# Nanobody variants against a Stentor coeruleus Sm domain-containing protein

The target was an Sm domain-containing protein from Stentor coeruleus.

Target sequence: MEELQGQLESLTISKDPEVQWLHQSVLGKNLKLILNDTREIIGKLQCVDHLANIVLLNASELFPSLTITRTLGNIIVPIKGVNKILLQA

Starting nanobody, numbered sequentially along the chain: QVQLVESGGGSVQAGGSLRLSCAASGKTSSIAAMGWFRQAPGKEREGVAALNTYSGSTYYADSVKGRFTVSLDNAKNTVYLQMNSLKPEDTALYYCAADRSVTLNPLLVESYAYWGQGTQVTVSA

The two are predicted to dock like this:
């Protein structure tokens, strides 16, 4: 039973190299997402699921032309809506 | 600042091969994406091949899949485009591009902030 569950989990792990990179190297780090609709969101990467949903903690939306940020809290962003990912210091 | 310099362009007959090089200099440790684009006379610049420097993933336009290969030499900060089985329709000015962000739209011109001067590729029938 547990061996089968382990195999099923491994079969559901995304083969997408960008998702693997996020899992392996970016978890727990702050990043900026630039979405396809041009919105800019910063937050700390908590996880990426096998459907490539990005979960950010303490996220904020940036409005650079207005020099304003808006607190979003904890959010989920599908990777297909993401244009760019930039690691933050 | 990142500066990109392409080389390796030239003339070749159809069926031939060329290898383009793009040397990056400046603040190269911040480069997360690199790509090759081309522009034929009277046409818009189009994405040809690209890679994510962190994951090593590669992307190709349908028109070049199986014929072109993009690769990166991290030690030299140089990206290559190996072009095989060249066709007259591959004739274009080829540009190298780079960006500090990982792009999930790697064949779009808008995804890249840094550009080279271009190198000409001419494929005769």
């Amino acid at each position: 039973m547990e061996e089968l569950q382990g195999q099923l989990e491994s079969l559901t792990i995304s083969k997408d190299p960008e998702v693997q990179w996020l899992h392996q190297s970016v978890l727990g780090k702050n990043l900026k997402l630039i979405l396809n609709d041009t919105r800019e969101i910063i937050g700390k990467l908590q996880c990426v699921d096998h459907l490539a949903n990005i979960v950010l903690l303490n996220a904020s939306e940036l409005f650079p032309s207005l020099t304003i940020t808006r607190t979003l809290g904890n959010i989920i962003v599908p990777i297909k809506g993401v244009n760019k990912i930039l690691l933050q210091a | 600042q990142v500066q990109l310099v392409e080389s390796g362009g030239g003339s070749v007959q159809a069926g031939g091969s060329l290898r383009l090089s793009c040397a990056a200099s400046g603040k190269t440790s911040s480069i997360a994406a690199m790509g090759w684009f081309r522009q034929a006379p009277g046409k818009e610049r189009e994405g040809v091949a690209a890679l994510n420097t962190y994951s090593g993933s590669t992307y190709y336009a349908d028109s070049v899949k199986g014929r072109f290969t993009v690769s990166l030499d991290n030690a030299k900060n140089t990206v290559y485009l190996q072009m095989n089985s060249l066709k007259p329709e591959d004739t274009a000015l080829y540009y190298c591009a780079a960006d500090r962000s990982v792009t999930l739209n790697p064949l779009l011109v808008e995804s890249y902030a840094y550009w080279g001067q271009g190198t000409q590729v001419t494929v005769s029938a």

All structures and binding changes reported here were predicted by a computational model, and none was measured.

## CDR3 and CDR2 along the target's strand and helix

The CDR3 variant T103Y/L104I was far less likely to bind than the starting design, by the model, and could not be placed reliably on the target. Binder Thr103 had only grazed target Asn83 and Lys84. Leu104 had rested against target Glu18, Ile79 and Val82, with a backbone hydrogen bond to Asn83. Isoleucine branches closer to the backbone and may have fitted poorly, but the bulky tyrosine could also have been responsible.

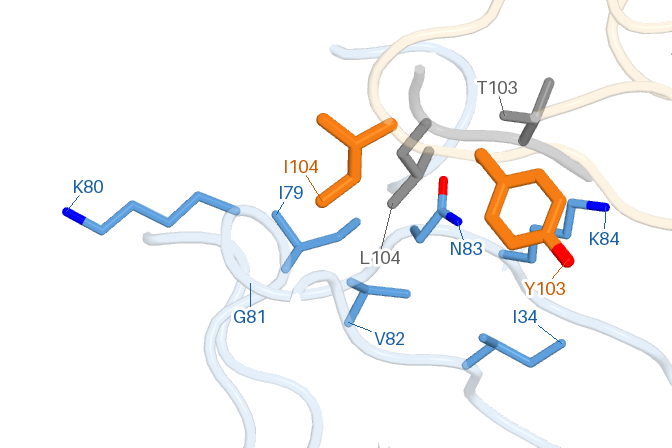
T103Y/L104I overlaid on the earlier pose near target Ile79, Val82, Asn83 and Lys84, with old side chains gray, new ones orange and target residues blue. Here and below, any dashes link polar atoms that lie close in one sampled model; the discussion ignores those that don't recur across predictions.

Predicted affinity fell with V102Y in CDR3. Binder Val102 had lain against target Trp21 and formed a backbone hydrogen bond with Ile85. Tyrosine kept both and added side-chain contact with target Glu18 and Ile85, but binder Asn52 lost its hydrogen bond to Glu18. The large ring may have disturbed the neighboring polar contacts.

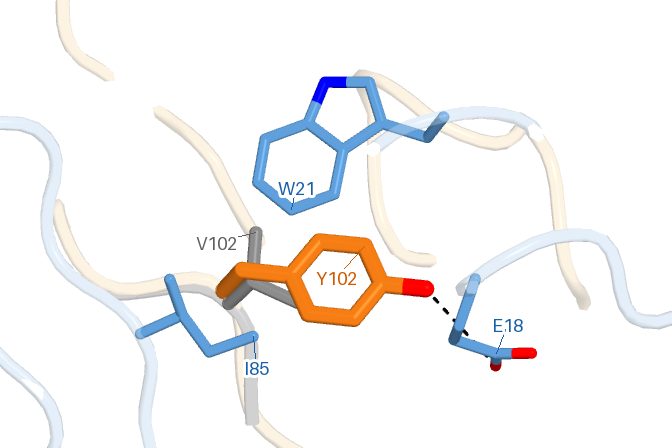
V102Y with target Glu18, Trp21 and Ile85.

Y54T/Y112Q had a strongly negative predicted effect and left the binding mode uncertain. Binder Tyr54 in CDR2 had leaned on target Trp21, whereas Tyr112 in CDR3 had made no consistent contact. Threonine may have been too short to cover the tryptophan, although losing Tyr112 could also have altered the loop's shape.

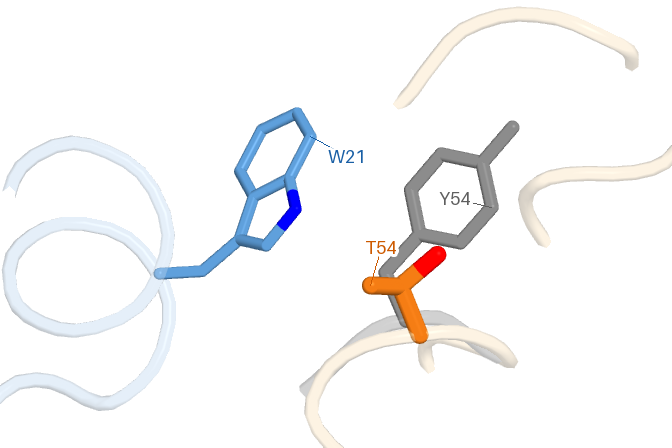
Y54T overlaid on the earlier pose beside target Trp21.

The CDR3 replacement N105Y was superior by the score and became the current lead. Binder Asn105 had hydrogen-bonded to target Asn36 and Asn83. Tyrosine kept a bond to Asn36 and laid its ring against both residues, while binder Leu104 gained side-chain contact with Asn83. Broader surface coverage apparently outweighed the lost hydrogen bond.

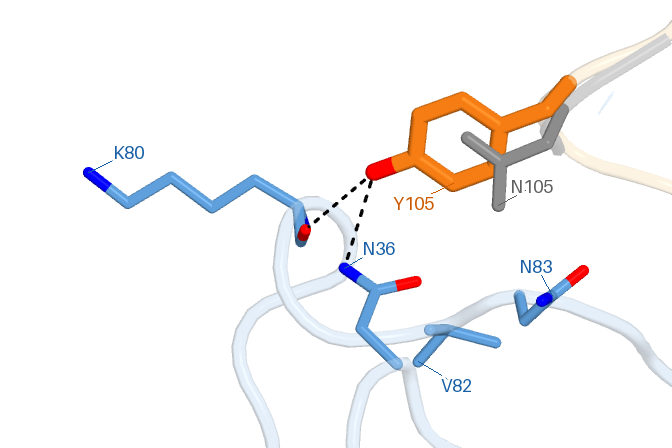
N105Y with target Asn36, Lys80, Val82 and Asn83.

Y54R/S55Y, in CDR2, was computed to be unfavorable relative to the current lead. Binder Arg54 still contacted target Trp21. Ser55 had only brushed that residue in the lead, whereas Tyr55 spread over target Pro17, Glu18 and Trp21 and hydrogen-bonded to Glu18. These richer contacts did not explain the decline.

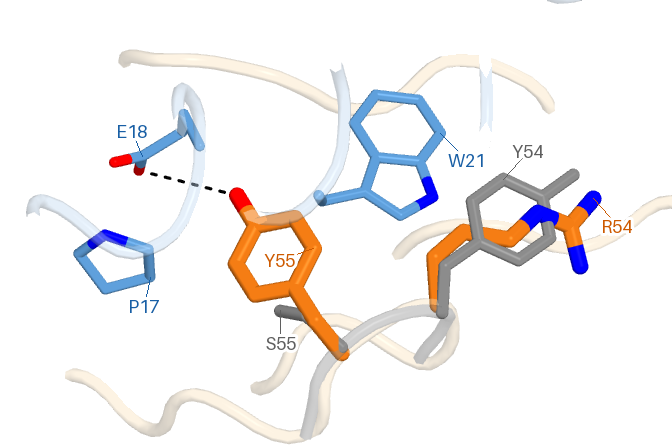
Y54R/S55Y with target Pro17, Glu18 and Trp21.

With V102N/T103Q, predicted affinity fell sharply and no dependable binding arrangement emerged. The variant put polar amides in place of binder Val102, which had met target Trp21 and Ile85, and Thr103, which had scarcely reached Asn83 and Lys84. Asparagine is costly to bury against an aromatic ring, a plausible cause that could not be separated from the glutamine's effect.

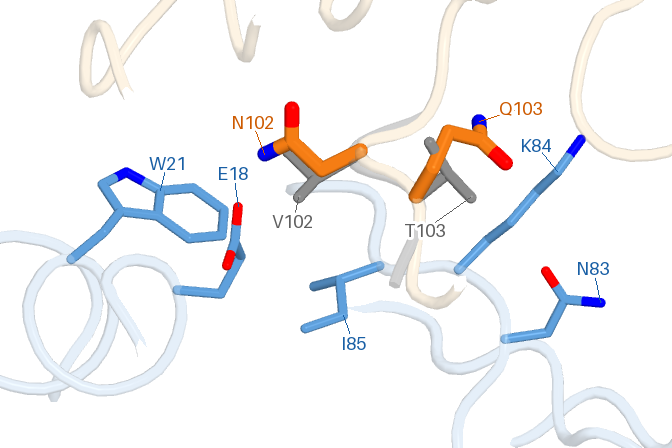
V102N/T103Q overlaid on the earlier pose near target Trp21, Asn83, Lys84 and Ile85.

Y54H/S101A was more likely to bind, by the model, and both replacements joined N105Y in the current lead. Binder His54 preserved an aromatic contact with target Trp21. In CDR3, Ala101 kept the serine's contact with target Lys84 and added Leu86, a nonpolar neighbor suited to a methyl group. Binder Ser55 also gained contact with Trp21, and Ser57 a hydrogen bond to Glu18. Neither replacement could be credited alone.

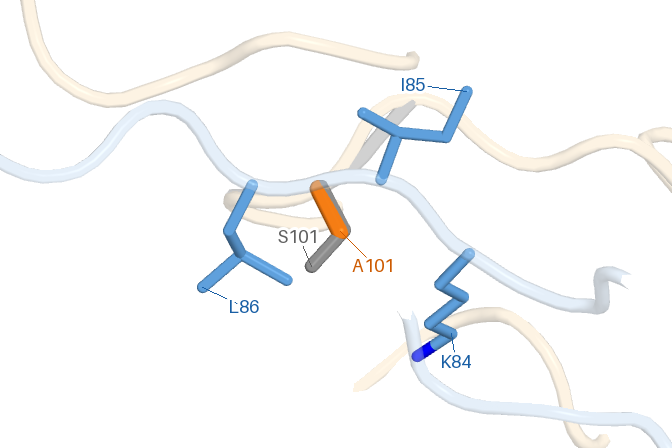
S101A with target Lys84, Ile85 and Leu86, the old binder overlaid on the new pose.

## CDR3 around target Asn36, Ile79 and Lys84

Y105T/E110Q was far inferior to the current lead by the score. Binder Thr105 hydrogen-bonded to target Asn83 but gave up the tyrosine's bond to Asn36 and its coverage of both asparagines. Binder Ser55 also lost contact with target Trp21. Gln110, like the glutamate before it, hardly reached target Lys84. The missing ring was the likelier cause, though removing a negative charge near the lysine may have contributed.

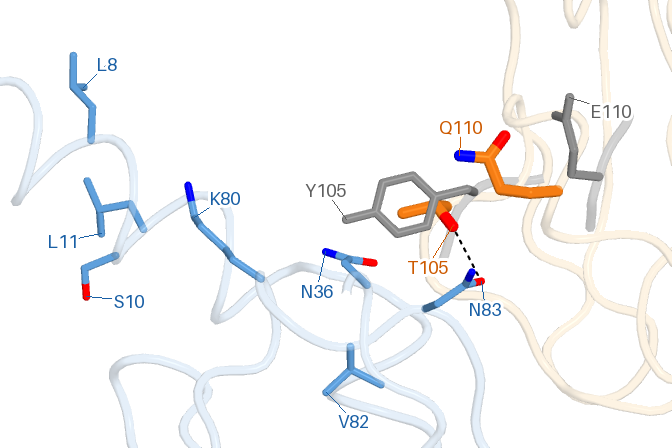
Y105T/E110Q with target Asn36, Lys80, Val82 and Asn83.

The predicted effect of L104E was strongly negative, and the model could not settle on a complex. In the current lead, binder Leu104 nestled among target Glu18, Ile79, Val82, Asn83 and Ile85. A carboxylate in this largely hydrophobic site would probably shed its water without compensation and be repelled by Glu18.

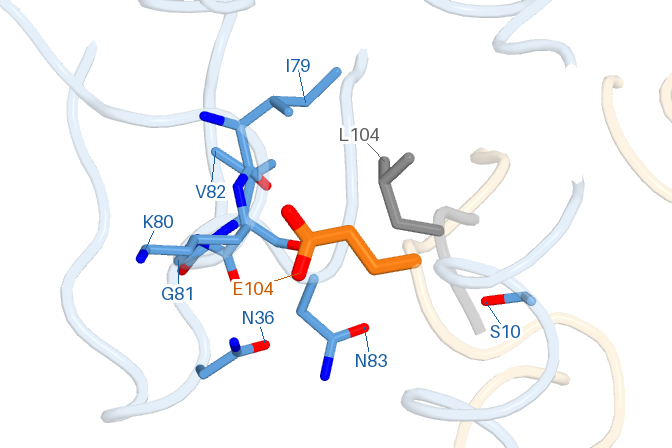
L104E overlaid on the earlier pose near target Ile79, Val82 and Asn83.

D99G/L104Y was computed to be highly unfavorable, with no reliable placement on the target. Glycine removed the side chain with which binder Asp99 had formed a salt bridge to target Lys84, and may have loosened CDR3. Tyrosine may have been too large for the leucine's site beside target Ile79 and Val82. Either could have accounted for the result.

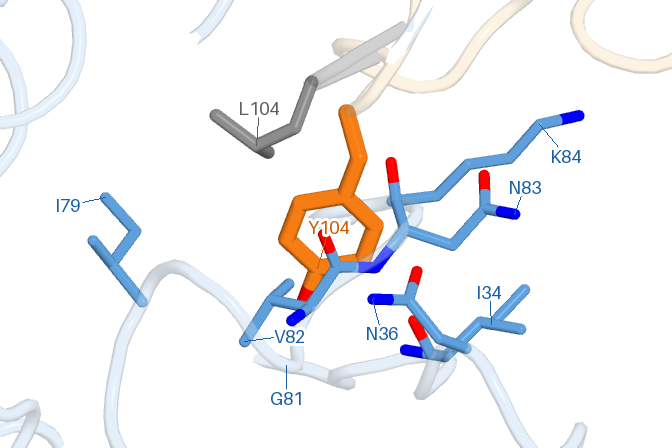
L104Y overlaid on the earlier pose near target Ile79, Val82, Asn83 and Lys84.

Y105V lowered predicted affinity steeply. Valine only skimmed target Asn36, Val82 and Asn83, losing the tyrosine's hydrogen bond and ring contacts, and binder Ser55 slipped off target Trp21. New hydrogen bonds from binder Thr103 and Ser111 to Asn83, and contact between Asn52 and target Glu18, did not compensate. Together with the threonine variant, this suggested that short, branched side chains could not span the site.

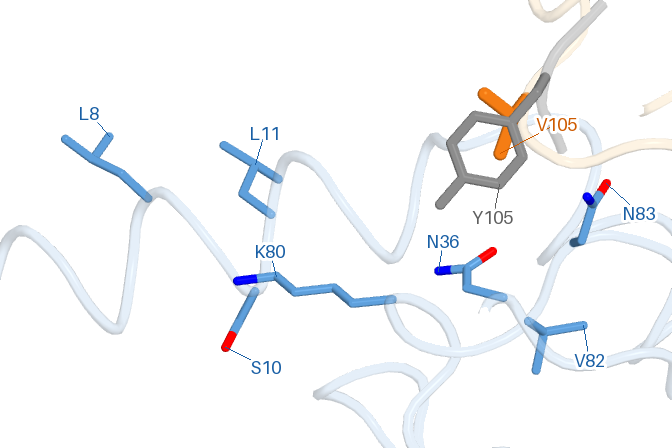
Y105V with target Asn36, Val82 and Asn83.

## The binder's approach to target Glu18

S55F left predicted affinity essentially unchanged and was not carried forward. Binder Ser55 had hydrogen-bonded to target Glu18 and touched Trp21. Phenylalanine covered Pro17, Glu18 and Trp21 but could not make that bond, and binder Asn52 and Ser57 lost their bonds to Glu18 too. Added nonpolar contact seemed to offset the lost polar network.

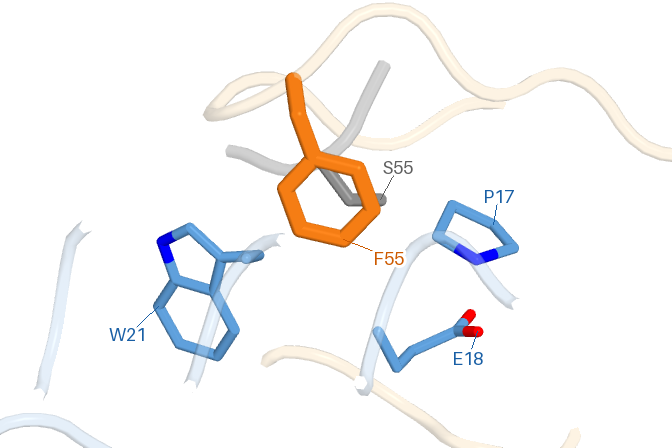
S55F with target Pro17, Glu18 and Trp21.

By the model, Y59S/P106R was less likely to bind than the current lead. Serine at binder position 59 in CDR2 lost the tyrosine's hydrogen bond to target Glu18. In CDR3, Arg106 formed a salt bridge with Glu18, where proline had made no lasting contact. The new charge pair may not have repaid the loss of proline's rigidity, though the two replacements were not separated.

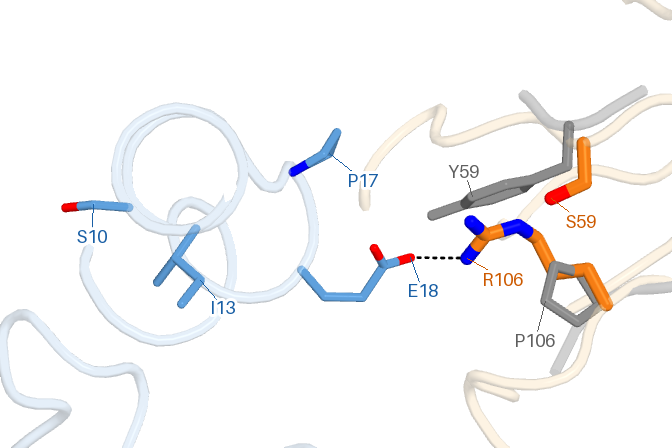
Y59S/P106R with target Ile13, Pro17 and Glu18.

## Binder residues around target Lys84 and Glu18

T103L was computed to be favorable and was added to the current lead. Where binder Thr103 had made only glancing contact with target Asn83 and Lys84, leucine settled against Lys84. Binder Ser55 also gained contact with target Glu18. Lysine has a long hydrocarbon stem beneath its charged tip, which probably suited the longer, nonpolar side chain.

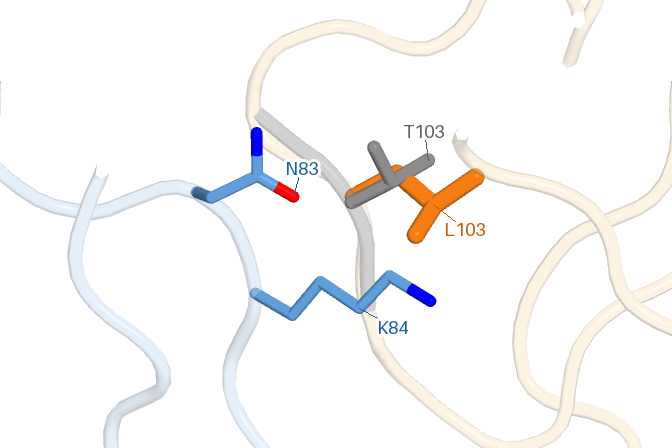
T103L with target Asn83 and Lys84.

The predicted effect of S111N in CDR3 was neutral, so the serine stayed. Asparagine retained the backbone hydrogen bond to target Lys84, leaned on that residue and added a bond to Asn83. Contact with target Glu18 was gained by binder Asn52 and reduced at Ser55. The extra hydrogen bond may merely have replaced one with water.

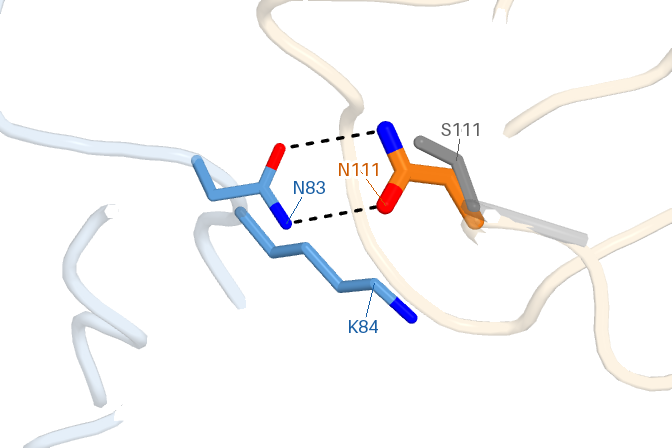
S111N with target Asn83 and Lys84.

Y59P was about level with the current lead by the score and was not adopted. Proline made no persistent target contact, so the hydrogen bond from binder Tyr59 to target Glu18 disappeared, as did the contact between binder Ser55 and target Trp21. The bond thus appeared dispensable, which made P106R the likelier cause of the earlier decline with Y59S/P106R.

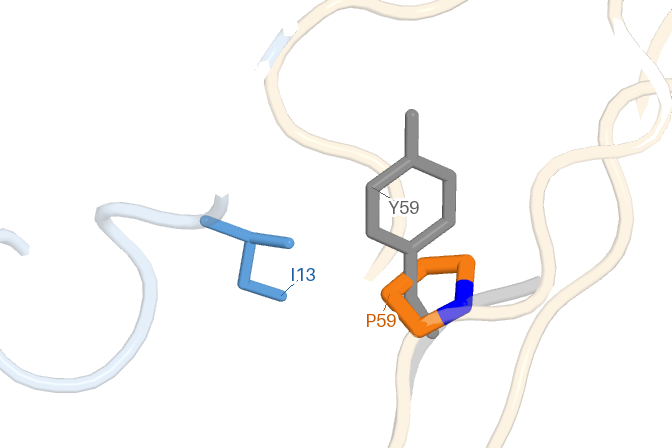
Y59P near target Ile13, the old binder overlaid on the new pose.

Predicted affinity dropped greatly with D99E. Glutamate carried the same charge as binder Asp99 but scarcely contacted target Lys84, and the salt bridge was lost. Binder Ser55 also lost its contacts with target Pro17 and Glu18, including its hydrogen bond. The extra methylene probably misplaced the carboxylate and may have shifted the binder more widely.

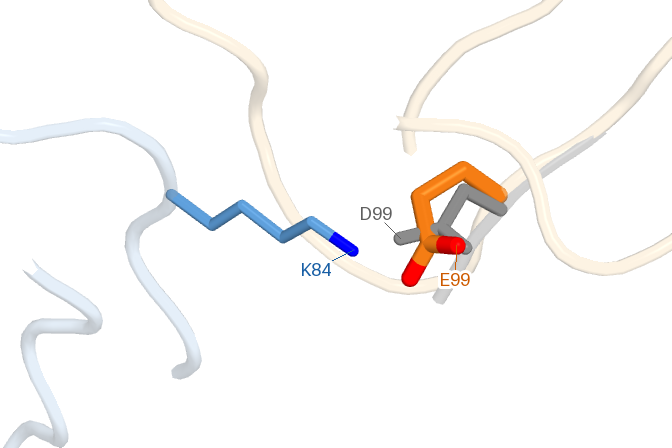
D99E with target Lys84.

Y59F was computed to be neither favorable nor unfavorable, and the current lead was retained. Without the hydroxyl, binder Phe59 only brushed target Glu18, and binder Ser55 again lost contact with target Trp21. As with proline, removing this hydrogen bond had little apparent cost.

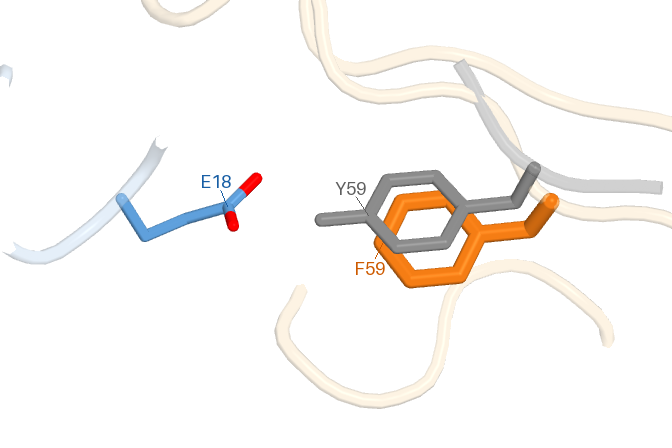
Y59F with target Glu18.

## The resulting design and the target's preferences

The best design overall carried Y54H/S101A/T103L/N105Y. It was far superior to the starting nanobody by the score, and its interface was predicted with confidence.

Final sequence: QVQLVESGGGSVQAGGSLRLSCAASGKTSSIAAMGWFRQAPGKEREGVAALNTHSGSTYYADSVKGRFTVSLDNAKNTVYLQMNSLKPEDTALYYCAADRAVLLYPLLVESYAYWGQGTQVTVSA

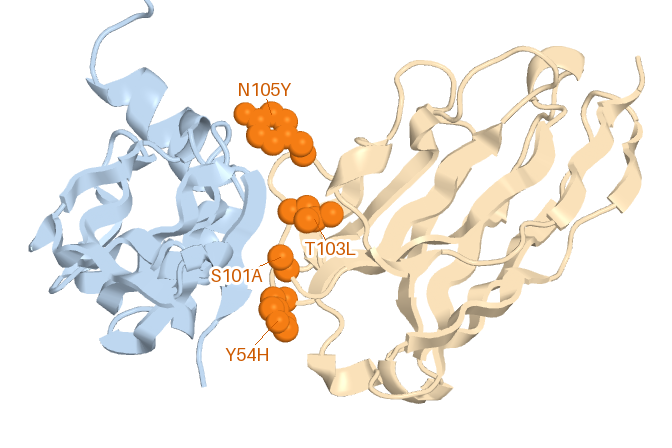
The whole final complex, with the target pale blue, the binder pale orange and side chains that differ from the start as orange spheres.

The predictions favored a CDR3 that paired with the target's strand, through backbone hydrogen bonds from binder Val102 to Ile85 and from Leu104 to Asn83. Valine suited position 102 beside target Trp21, and leucine suited position 104 among target Ile79, Val82 and Ile85. Tyrosine at 105 covered target Asn36 and Asn83 and, in the final complex, also hydrogen-bonded to the backbone of Lys80. Target Lys84 was best served by aspartate at binder position 99 for its charge and leucine at 103, probably for its stem.

In CDR2, the favored designs kept an aromatic ring at 54 against target Trp21, with histidine arriving alongside a small, nonpolar alanine at CDR3 position 101. Binder Asn52, Ser55 and Ser57 hydrogen-bonded to target Glu18, although phenylalanine at 55 was an even trade. Positions 59 and 111 tolerated some change.

The predictions argued against a negative charge at 104, a large ring at 102, short branched residues at 105 and a longer acid at 99. With less certainty, because they were tried only in pairs, they also disfavored isoleucine or tyrosine at 104, asparagine at 102 and arginine at 106. Additional contacts alone were a poor guide to predicted affinity.